The target is a putative copper/potassium-transporting ATPase from Cytophagales, shown here as a sequence that may be only one domain of it.

Target sequence: MKTHTFEHTNIKCAACEEKIQGAFAQEARIDSFQVDLQHADRPLTVQTGDNMTTEEVSNLIYKAGYEAKPAKKGLFKKLFNK

Starting VH and VL, each numbered sequentially along the chain shown: VH: EVQLQQSGAELVKPGASVKLSCTASGFTFYTLYQHWVKQRPEQGLEWIGRINLVSGATKYDPKFQGKATITADTSSNTAYLQLSSLTSEDTAVYYCARVYNGFYWGQGTTLTVSS VL: DIVLTQSQKFMSTSVGDRVSVTCKASQNVGSSVAWYQQKPGQSPKALIYSASNRHSGVPDRFTGSGSGTDFTLTISNVQSEDLAEYFCQQGYDIPYTFGGGTKLEIK

Predicted structure:
């Protein structure tokens, strides 16, 4: 089980979280998630199986219509996010 | 407050079936699976299976294939464990659980299978 | 199935002591180990997730360490309320599996 942290997202409301939930439910490797809607940056925590990368989680968020930036500086990952 | 509330203790006869329930409330995070675990003193903790709370898809430990059936009713936030063809080996405490920084456990349901 | 072995079934200690409960996996499970406390007549309660992360509300005298196959739960400054059985669990692959448990007794 792996924890992925995204320090900044544009996930702003309960309807946004429901869209994320719908996208995540199709991915068997995702166990749970939480967005801190009280924090200005809307940070997101996602728990997954060990074989899921943070990039794969980020791509699912993007396909759902949202953006999330990983908590740690992978300058390499930053260069790949379009 | 976060709770997984399980149904009360059951005393049933061999050969019968039983359906145990687990109702979730107070969660501030989204969990995608509800799990069931069996506990016996000498065999310890055994994972039975899980259900995807959005799609209804299930996965079972092969040891429980044909014994256990997991279902859910999303409108009531309730999941169920049905056990069929009960024997003395099914006497145990049954827990429901959700993943939130490890397993978050219900209080357990004691099932006694006795003639 | 991934087997988790807790080699000590019973441990005896005194208030204020430090104890370590060990868990060995039959294969590499990364950091996908959780630790639970179960007091008599109660359900298990989460202590540690992802090998070393403390669950909210868990005193900082509980620490988890290890990765791969060897994992340890350390209880420093043991208190009388720490009388319980302690289980490791792997969440790496289904079926999820548990250690056999370690019962901590306090003299």
């Amino acid at each position: 089980m792996k924890t992925h942290t995204f320090e900044h997202t544009n996930i702003k409301c309960a309807a946004c979280e429901e869209k994320i939930q719908g996208a995540f439910a199709q991915e068997a490797r995702i166990d749970s998630f939480q967005v801190d809607l009280q924090h200005a940056d809307r940070p997101l925590t996602v728990q997954t199986g060990d074989n899921m990368t943070t990039e794969e989680v980020s791509n699912l968020i993007y396909k759902a219509g949202y953006e999330a930036k990983p908590a740690k500086k992978g300058l390499f990952k930053k260069l790949f996010n379009k | 407050e976060v709770q997984l509330q399980q149904s009360g203790a059951e005393l049933v006869k061999p050969g019968a079936s039983v359906k145990l329930s687990c109702t979730a409330s107070g969660f501030t995070f989204y969990t995608l699976y509800q799990h069931w675990v069996k506990q016996r003193p000498e065999q310890g903790l055994e994972w039975i299976g899980r259900i995807n709370l959005v799609s209804g898809a299930t996965k079972y430990d092969p040891k429980f294939q044909g014994k256990a059936t997991i279902t859910a009713d999303t409108s009531s936030n309730t999941a169920y464990l049905q056990l069929s063809s009960l024997t003395s080996e099914d006497t145990a405490v049954y827990y429901c659980a959700r993943v939130y920084n490890g397993f978050y456990w219900g209080q357990g349901t004691t099932l006694t299978v006795s003639s | 199935d991934i087997v988790l072995t807790q080699s000590q079934k019973f441990m005896s200690t005194s208030v204020g002591d430090r104890v370590s409960v060990t868990c060995k996996a039959s294969q590499n499970v990364g950091s996908s180990v959780a630790w639970y406390q179960q007091k008599p007549g109660q359900s298990p309660k989460a202590l540690i997730y992802s090998a070393s992360n403390r669950h909210s509300g868990v005193p900082d005298r509980f620490t988890g360490s290890g990765s791969g196959t060897d994992f340890t739960l350390t209880i420093s400054n043991v208190q009388s309320e720490d009388l319980a059985e302690y289980f490791c669990q792997q969440g790496y692959d289904i079926p999820y599996t548990f250690g056999g448990g370690t019962k901590l007794e306090i003299k």

No binding has been measured for anything described here; the structures and the effects of every mutation are computed predictions.

Problem: A mutant of the starting design, the first baseline, carries VH Arg50 to Lys in CDR-H2 and VL Tyr49 to Leu in the framework. Does trading one positive charge for another, and an aromatic ring for an aliphatic chain, change predicted binding?

Solution: The pair is predicted to be neutral, so the baseline stays as it is. Arg50 makes only slight contact with target Ala28 and Asp31, while Lys50 hydrogen-bonds to the backbone of Ala28. VL Tyr49 grazes target Thr3, and Leu49 touches nothing steadily. VH Tyr33 gains contacts with target Ala28, Ile30 and Asp31, but VL Ser32 loses its hydrogen bond to the backbone of target Met1. These gains and losses may roughly cancel.

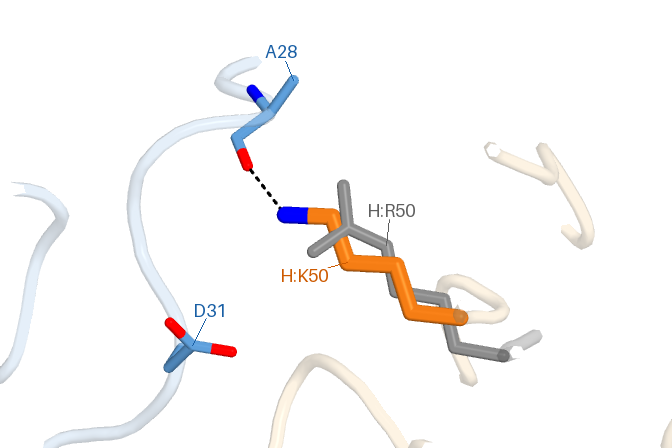
VH Arg50 to Lys near target Ala28 and Asp31, with the old side chain gray, the new one orange and the target's residues blue. Only one of the repeated predictions is pictured each time, with dashes for its possible hydrogen bonds; a bond that most other predictions lack is treated as absent in the text.

Problem: Two CDR-H2 mutations come together: VH Arg50 to Met, which removes a charge, and VH Asn52 to Trp, which puts a large aromatic ring in place of a small polar side chain. Is this mutant a better predicted binder?

Solution: It is a poorer predicted binder, and the baseline is kept. There, Asn52 hydrogen-bonds to the backbone of target Ala25, and Arg50 lies lightly against Ala28 and Asp31. The model finds no reliable placement for Met50 or Trp52, so no new contacts can be read. Trp is far bulkier than Asn and may not fit, but the two mutations are not separated here.

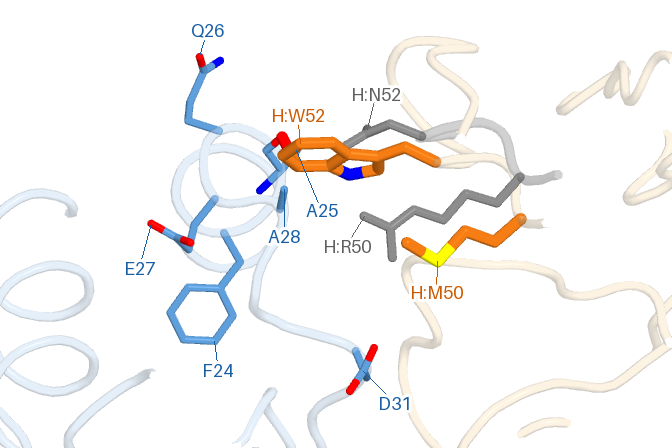
VH Arg50 to Met and VH Asn52 to Trp, near target Ala25, Ala28 and Asp31.

Problem: On the light chain, VL Ser32 to Tyr in CDR-L1 is joined by VL Tyr92 to Asn in CDR-L3. What happens when the large and small side chains at these two sites are, in effect, exchanged?

Solution: This mutant underperforms in silico and is set aside. In the baseline, Ser32 hydrogen-bonds to target Asp50 and to the backbone of target Met1, while Tyr92 packs against Asp50. Neither replacement settles into a dependable position. Tyr32 may be too large for a spot that suits serine, though the result cannot be pinned on either mutation.

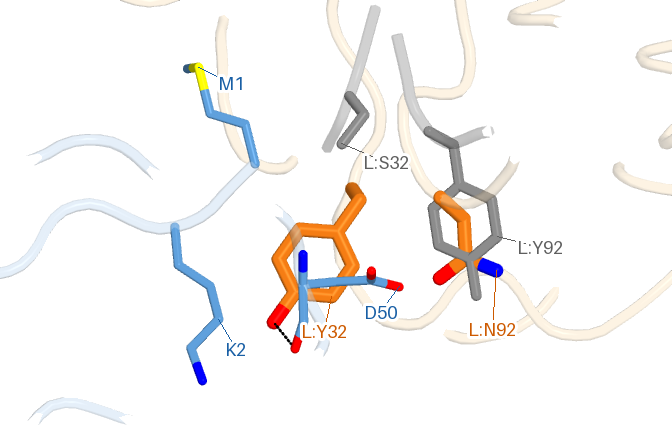
VL Ser32 to Tyr and VL Tyr92 to Asn, near target Met1 and Asp50.

Problem: VH Phe29 to Pro in CDR-H1 is paired with VL Tyr96 to Arg in CDR-L3. Can the interface do without these two aromatic rings?

Solution: The mutant is expected to be a weaker binder than the baseline, which remains in place. Phe29 packs on target Gln34, and VL Tyr96 only brushes target Asp31. With both changed, the modelled complex is too uncertain to show what Pro29 or Arg96 does. Losing the packing of Phe29 is one plausible cause, but the two effects are not isolated.

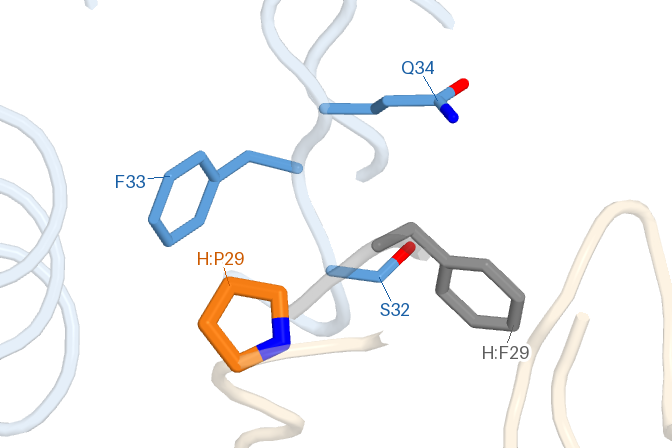
VH Phe29 to Pro beside target Ser32, Phe33 and Gln34, with the mutant laid onto the earlier design's pose.

Problem: VH Tyr30 to Arg in CDR-H1 comes with VH Val99 to Leu in CDR-H3. One mutation swaps a ring for a positive charge; the other slightly enlarges a greasy side chain. Does the pair help?

Solution: It is expected to enhance affinity, and both mutations enter the new baseline. Tyr30 hydrogen-bonds to target Glu17 and packs on Glu17, Gln21 and Phe33. Arg30 forms a salt bridge with Glu17 and a hydrogen bond to Gln21, still packs on Glu17 and Phe33, and keeps the backbone pairing with Phe33. Leu99 packs on target Met1 and Asp31, just as Val99 does. The opposite charges of Arg30 and Glu17 probably contribute, but Leu99 may share the credit.

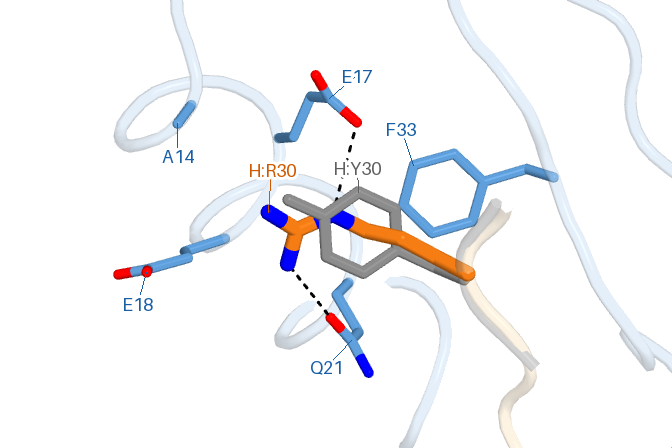
VH Tyr30 to Arg near target Glu17, Gln21 and Phe33.

Problem: A single mutation, VH Asn52 to Tyr, returns to CDR-H2. Can an aromatic side chain that still carries a polar group stand in for asparagine?

Solution: The mutation is predicted to be strongly deleterious, so Asn52 stays in the baseline. Its side chain hydrogen-bonds to the backbone of target Ala25, whereas Tyr52 has no trustworthy modelled position. The likely reason is size: tyrosine is much larger than asparagine, and its polar group does not rescue it.

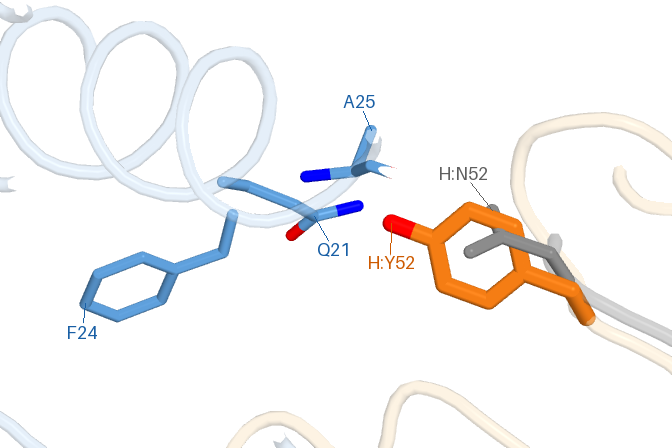
VH Asn52 to Tyr near target Gln21, Phe24 and Ala25.

Problem: VH Tyr33, in CDR-H1, becomes Arg. Is a positive charge useful this close to target Asp31?

Solution: This mutant is a poorer predicted binder, and the baseline keeps Tyr33. The tyrosine hydrogen-bonds to the backbone of target Ala28 and packs on Ala28 and Asp31. Arg33 does gain a salt bridge with Asp31 and bonds to the backbones of Ala28 and Ile30, but the neighboring VH Leu32 loses its packing on target Phe33. The longer contact list does not explain the decline; loss of the aromatic ring may matter.

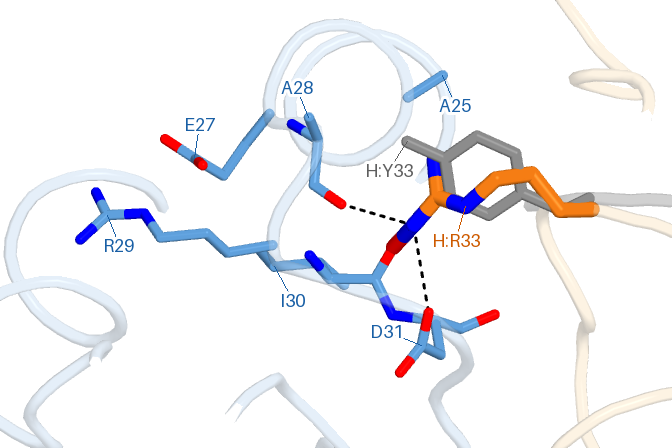
VH Tyr33 to Arg near target Ala28, Ile30 and Asp31.

Problem: At the same CDR-H1 position, VH Tyr33 to His keeps an aromatic ring but makes it smaller and more polar. How does this mutant compare?

Solution: It performs about as well as the baseline in silico, and is not carried forward. His33 hydrogen-bonds to target Asp31 but gives up the tyrosine's contacts with Ala28, and VH Asn52 loses its bond to the backbone of Ala25. Elsewhere, VH Thr28 bonds to target Gln34, Arg30 packs on Gln21, and the backbone of Leu99 bonds to Ser32. Such gains may offset the losses.

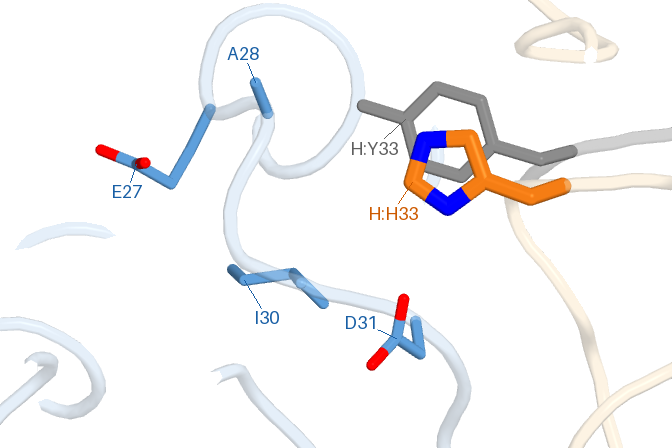
VH Tyr33 to His near target Ala28 and Asp31.

Problem: In CDR-H3, VH Tyr100 becomes Glu, exchanging a ring for a negative charge. Does the interface accept it?

Solution: The mutant is expected to be a much weaker binder, and Tyr100 is retained. Tyr100 hydrogen-bonds to target Gln34 and packs on Gln34 and Gln47. For Glu100 the model offers no pose worth interpreting. Glutamate has no ring with which to cover these target side chains, which probably accounts for much of the loss.

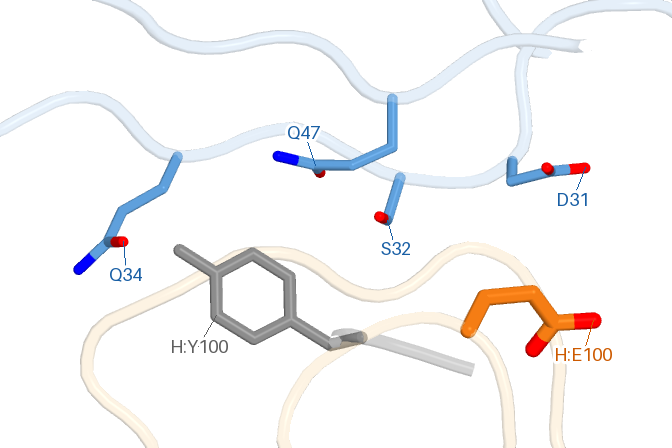
VH Tyr100 to Glu near target Ser32, Gln34 and Gln47.

Problem: VH Tyr33 changes once more, this time to Lys: a flexible, positively charged chain with no ring. Does it do any better than the tyrosine?

Solution: No; it is expected to reduce affinity, and the baseline is unchanged. Lys33 keeps the hydrogen bond to the backbone of target Ala28 and adds a salt bridge with Asp31, but the tyrosine's packing on both residues disappears. VH Leu32 gains contact with target Gln21 and loses it with Phe33. As with Arg33, the new charge pair does not seem to repay the missing ring.

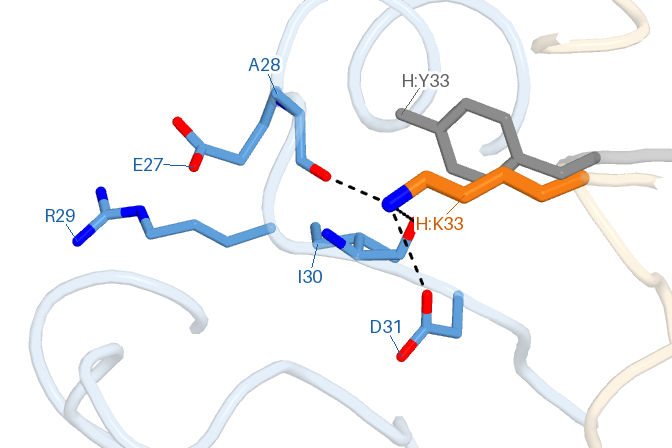
VH Tyr33 to Lys near target Ala28 and Asp31.

Problem: VL Tyr92, in CDR-L3, is mutated alone, to Ser. What does a small polar side chain do in place of a large ring?

Solution: It outperforms the baseline in silico and becomes part of the new one. Tyr92 packs on target Asp50; Ser92 hydrogen-bonds to it instead. On the heavy chain, Thr28 gains a hydrogen bond to target Gln34, Arg30 packs on Gln21, and the backbone of Thr31 bonds to Gln21. A small polar group may simply suit the charged Asp50 better than a bulky ring.

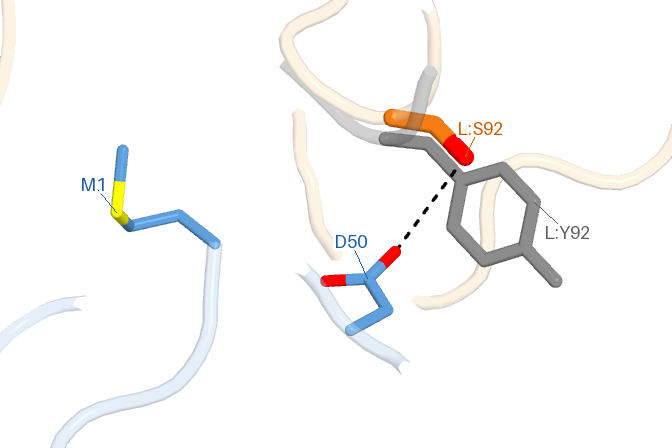
VL Tyr92 to Ser near target Met1 and Asp50.

Problem: VH Tyr100 to Ser in CDR-H3 is combined with VL Gly91 to Lys in CDR-L3. Can a small hydroxyl side chain replace the tyrosine while a long charged one replaces glycine?

Solution: The combination is predicted to be highly deleterious, and neither mutation is kept. Tyr100 hydrogen-bonds to target Gln34 and packs on Gln47, while Gly91 has only a passing contact with Met1. The model cannot place Ser100 or Lys91 with any confidence. Serine lacks the ring that packs on Gln47, a likely part of the problem, but the contribution of Lys91 is unknown.

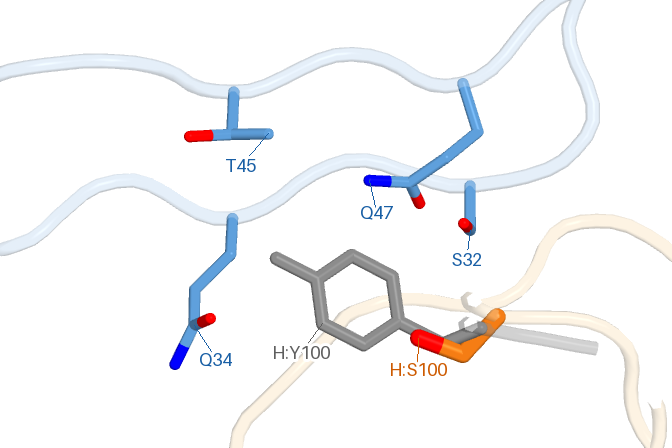
VH Tyr100 to Ser near target Ser32, Gln34 and Gln47.

Problem: VH Tyr100 to Phe removes only the hydroxyl and leaves the ring. Is that hydroxyl needed?

Solution: Apparently not: the mutant is expected to be a stronger binder, and Phe100 joins the baseline. The hydrogen bond to target Gln34 goes, but Phe100 packs on Ser32, Gln34, Thr45 and Gln47, where Tyr100 packs on Gln47 alone. The broader packing of the ring probably outweighs the lost bond.

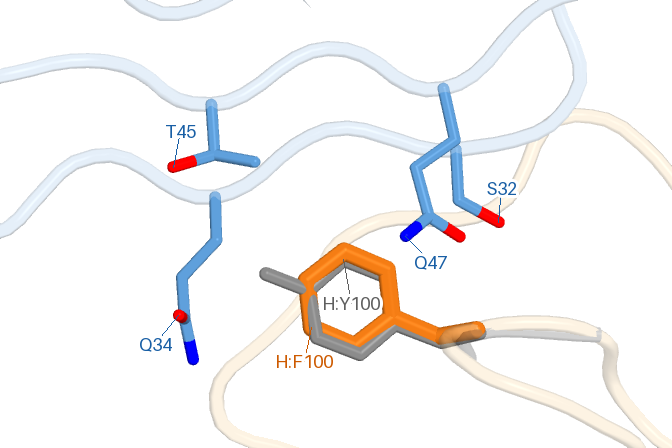
VH Tyr100 to Phe near target Ser32, Gln34, Thr45 and Gln47.

Problem: VH Leu32 to Gly strips a side chain from CDR-H1, and VL Val29 to His alters CDR-L1. How much does the interface depend on them?

Solution: Predicted binding falls sharply, so the baseline stands. Leu32 packs on target Phe24, Ala25, Ile30 and Asp31 and pairs with Asp31 through its backbone; VL Val29 barely reaches Asp50. The mutant yields no clear picture of either new residue. Glycine has no side chain to fill the space left by leucine, a probable cause, although His29 is not tested separately.

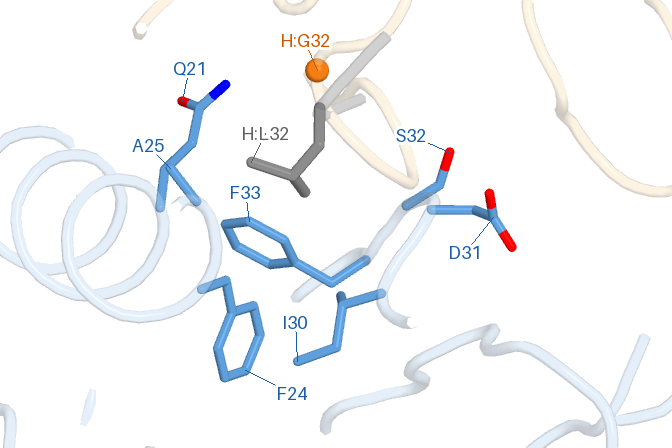
VH Leu32 to Gly near target Phe24, Ala25, Ile30 and Asp31, with the mutant laid onto the earlier design's pose.

Problem: Two CDR-L3 mutations, VL Gly91 to Val and VL Ile94 to Leu, leave the loop's charge unchanged. Do they add anything?

Solution: The mutant is a better predicted binder, and both mutations are carried forward. Gly91 only skims target Met1, whereas Val91 packs on it. Neither Ile94 nor Leu94 has a steady target contact. Hydrophobic contact between Val91 and Met1 is the likelier source of the gain, but a part for Leu94 cannot be excluded.

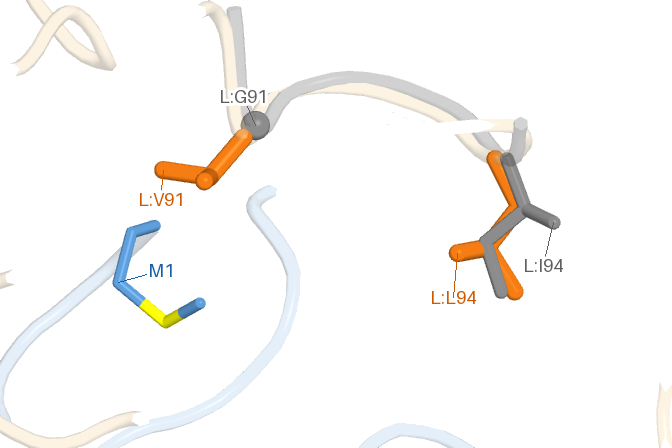
VL Gly91 to Val and VL Ile94 to Leu near target Met1.

This mutant is the best design overall, and its predicted advantage over the start is large. It carries VH Tyr30 to Arg, Val99 to Leu and Tyr100 to Phe, with VL Gly91 to Val, Tyr92 to Ser and Ile94 to Leu.

Final VH and VL: VH: EVQLQQSGAELVKPGASVKLSCTASGFTFRTLYQHWVKQRPEQGLEWIGRINLVSGATKYDPKFQGKATITADTSSNTAYLQLSSLTSEDTAVYYCARLFNGFYWGQGTTLTVSS VL: DIVLTQSQKFMSTSVGDRVSVTCKASQNVGSSVAWYQQKPGQSPKALIYSASNRHSGVPDRFTGSGSGTDFTLTISNVQSEDLAEYFCQQVSDLPYTFGGGTKLEIK

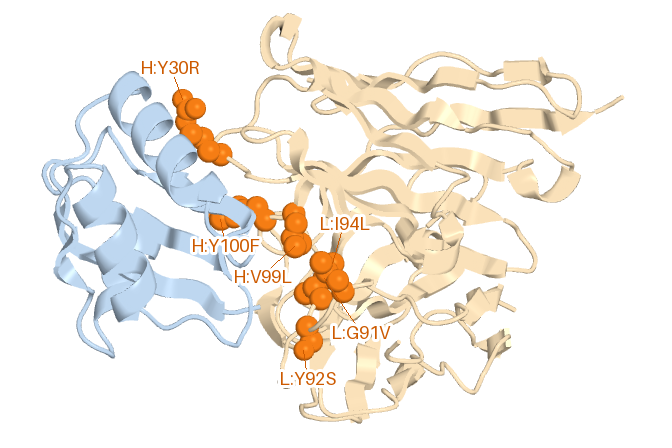
The whole final complex, with the target pale blue, the binder pale orange, and the side chains that differ from the start as orange spheres.

What does this target want from a binder? The predictions favor a heavy chain that carries most of the interface. In CDR-H1, position 30 suits a positive charge facing target Glu17, though Arg30 is tested only alongside Leu99. Position 32 appears to want a greasy side chain against Phe24 and Ala25, and position 33 an aromatic one: Tyr and His score alike, while Arg and Lys do worse despite their salt bridges with Asp31. In CDR-H2, Asn52 is best left alone, since Tyr is strongly disfavored and Trp fares poorly in a pair. In CDR-H3, position 100 needs a ring over Gln34 and Gln47, preferably Phe; Glu is to be avoided, and probably Ser.

The light chain plays a smaller part around Met1 and Asp50. Position 92 favors small, polar Ser over Tyr, and position 91 seems to accept a modest hydrophobic side chain such as Val. Keeping Ser32 looks prudent, although its only replacement comes with a second mutation. The broader lesson is that an added salt bridge or hydrogen bond does not guarantee better predicted binding; what the old side chain was doing counts as well.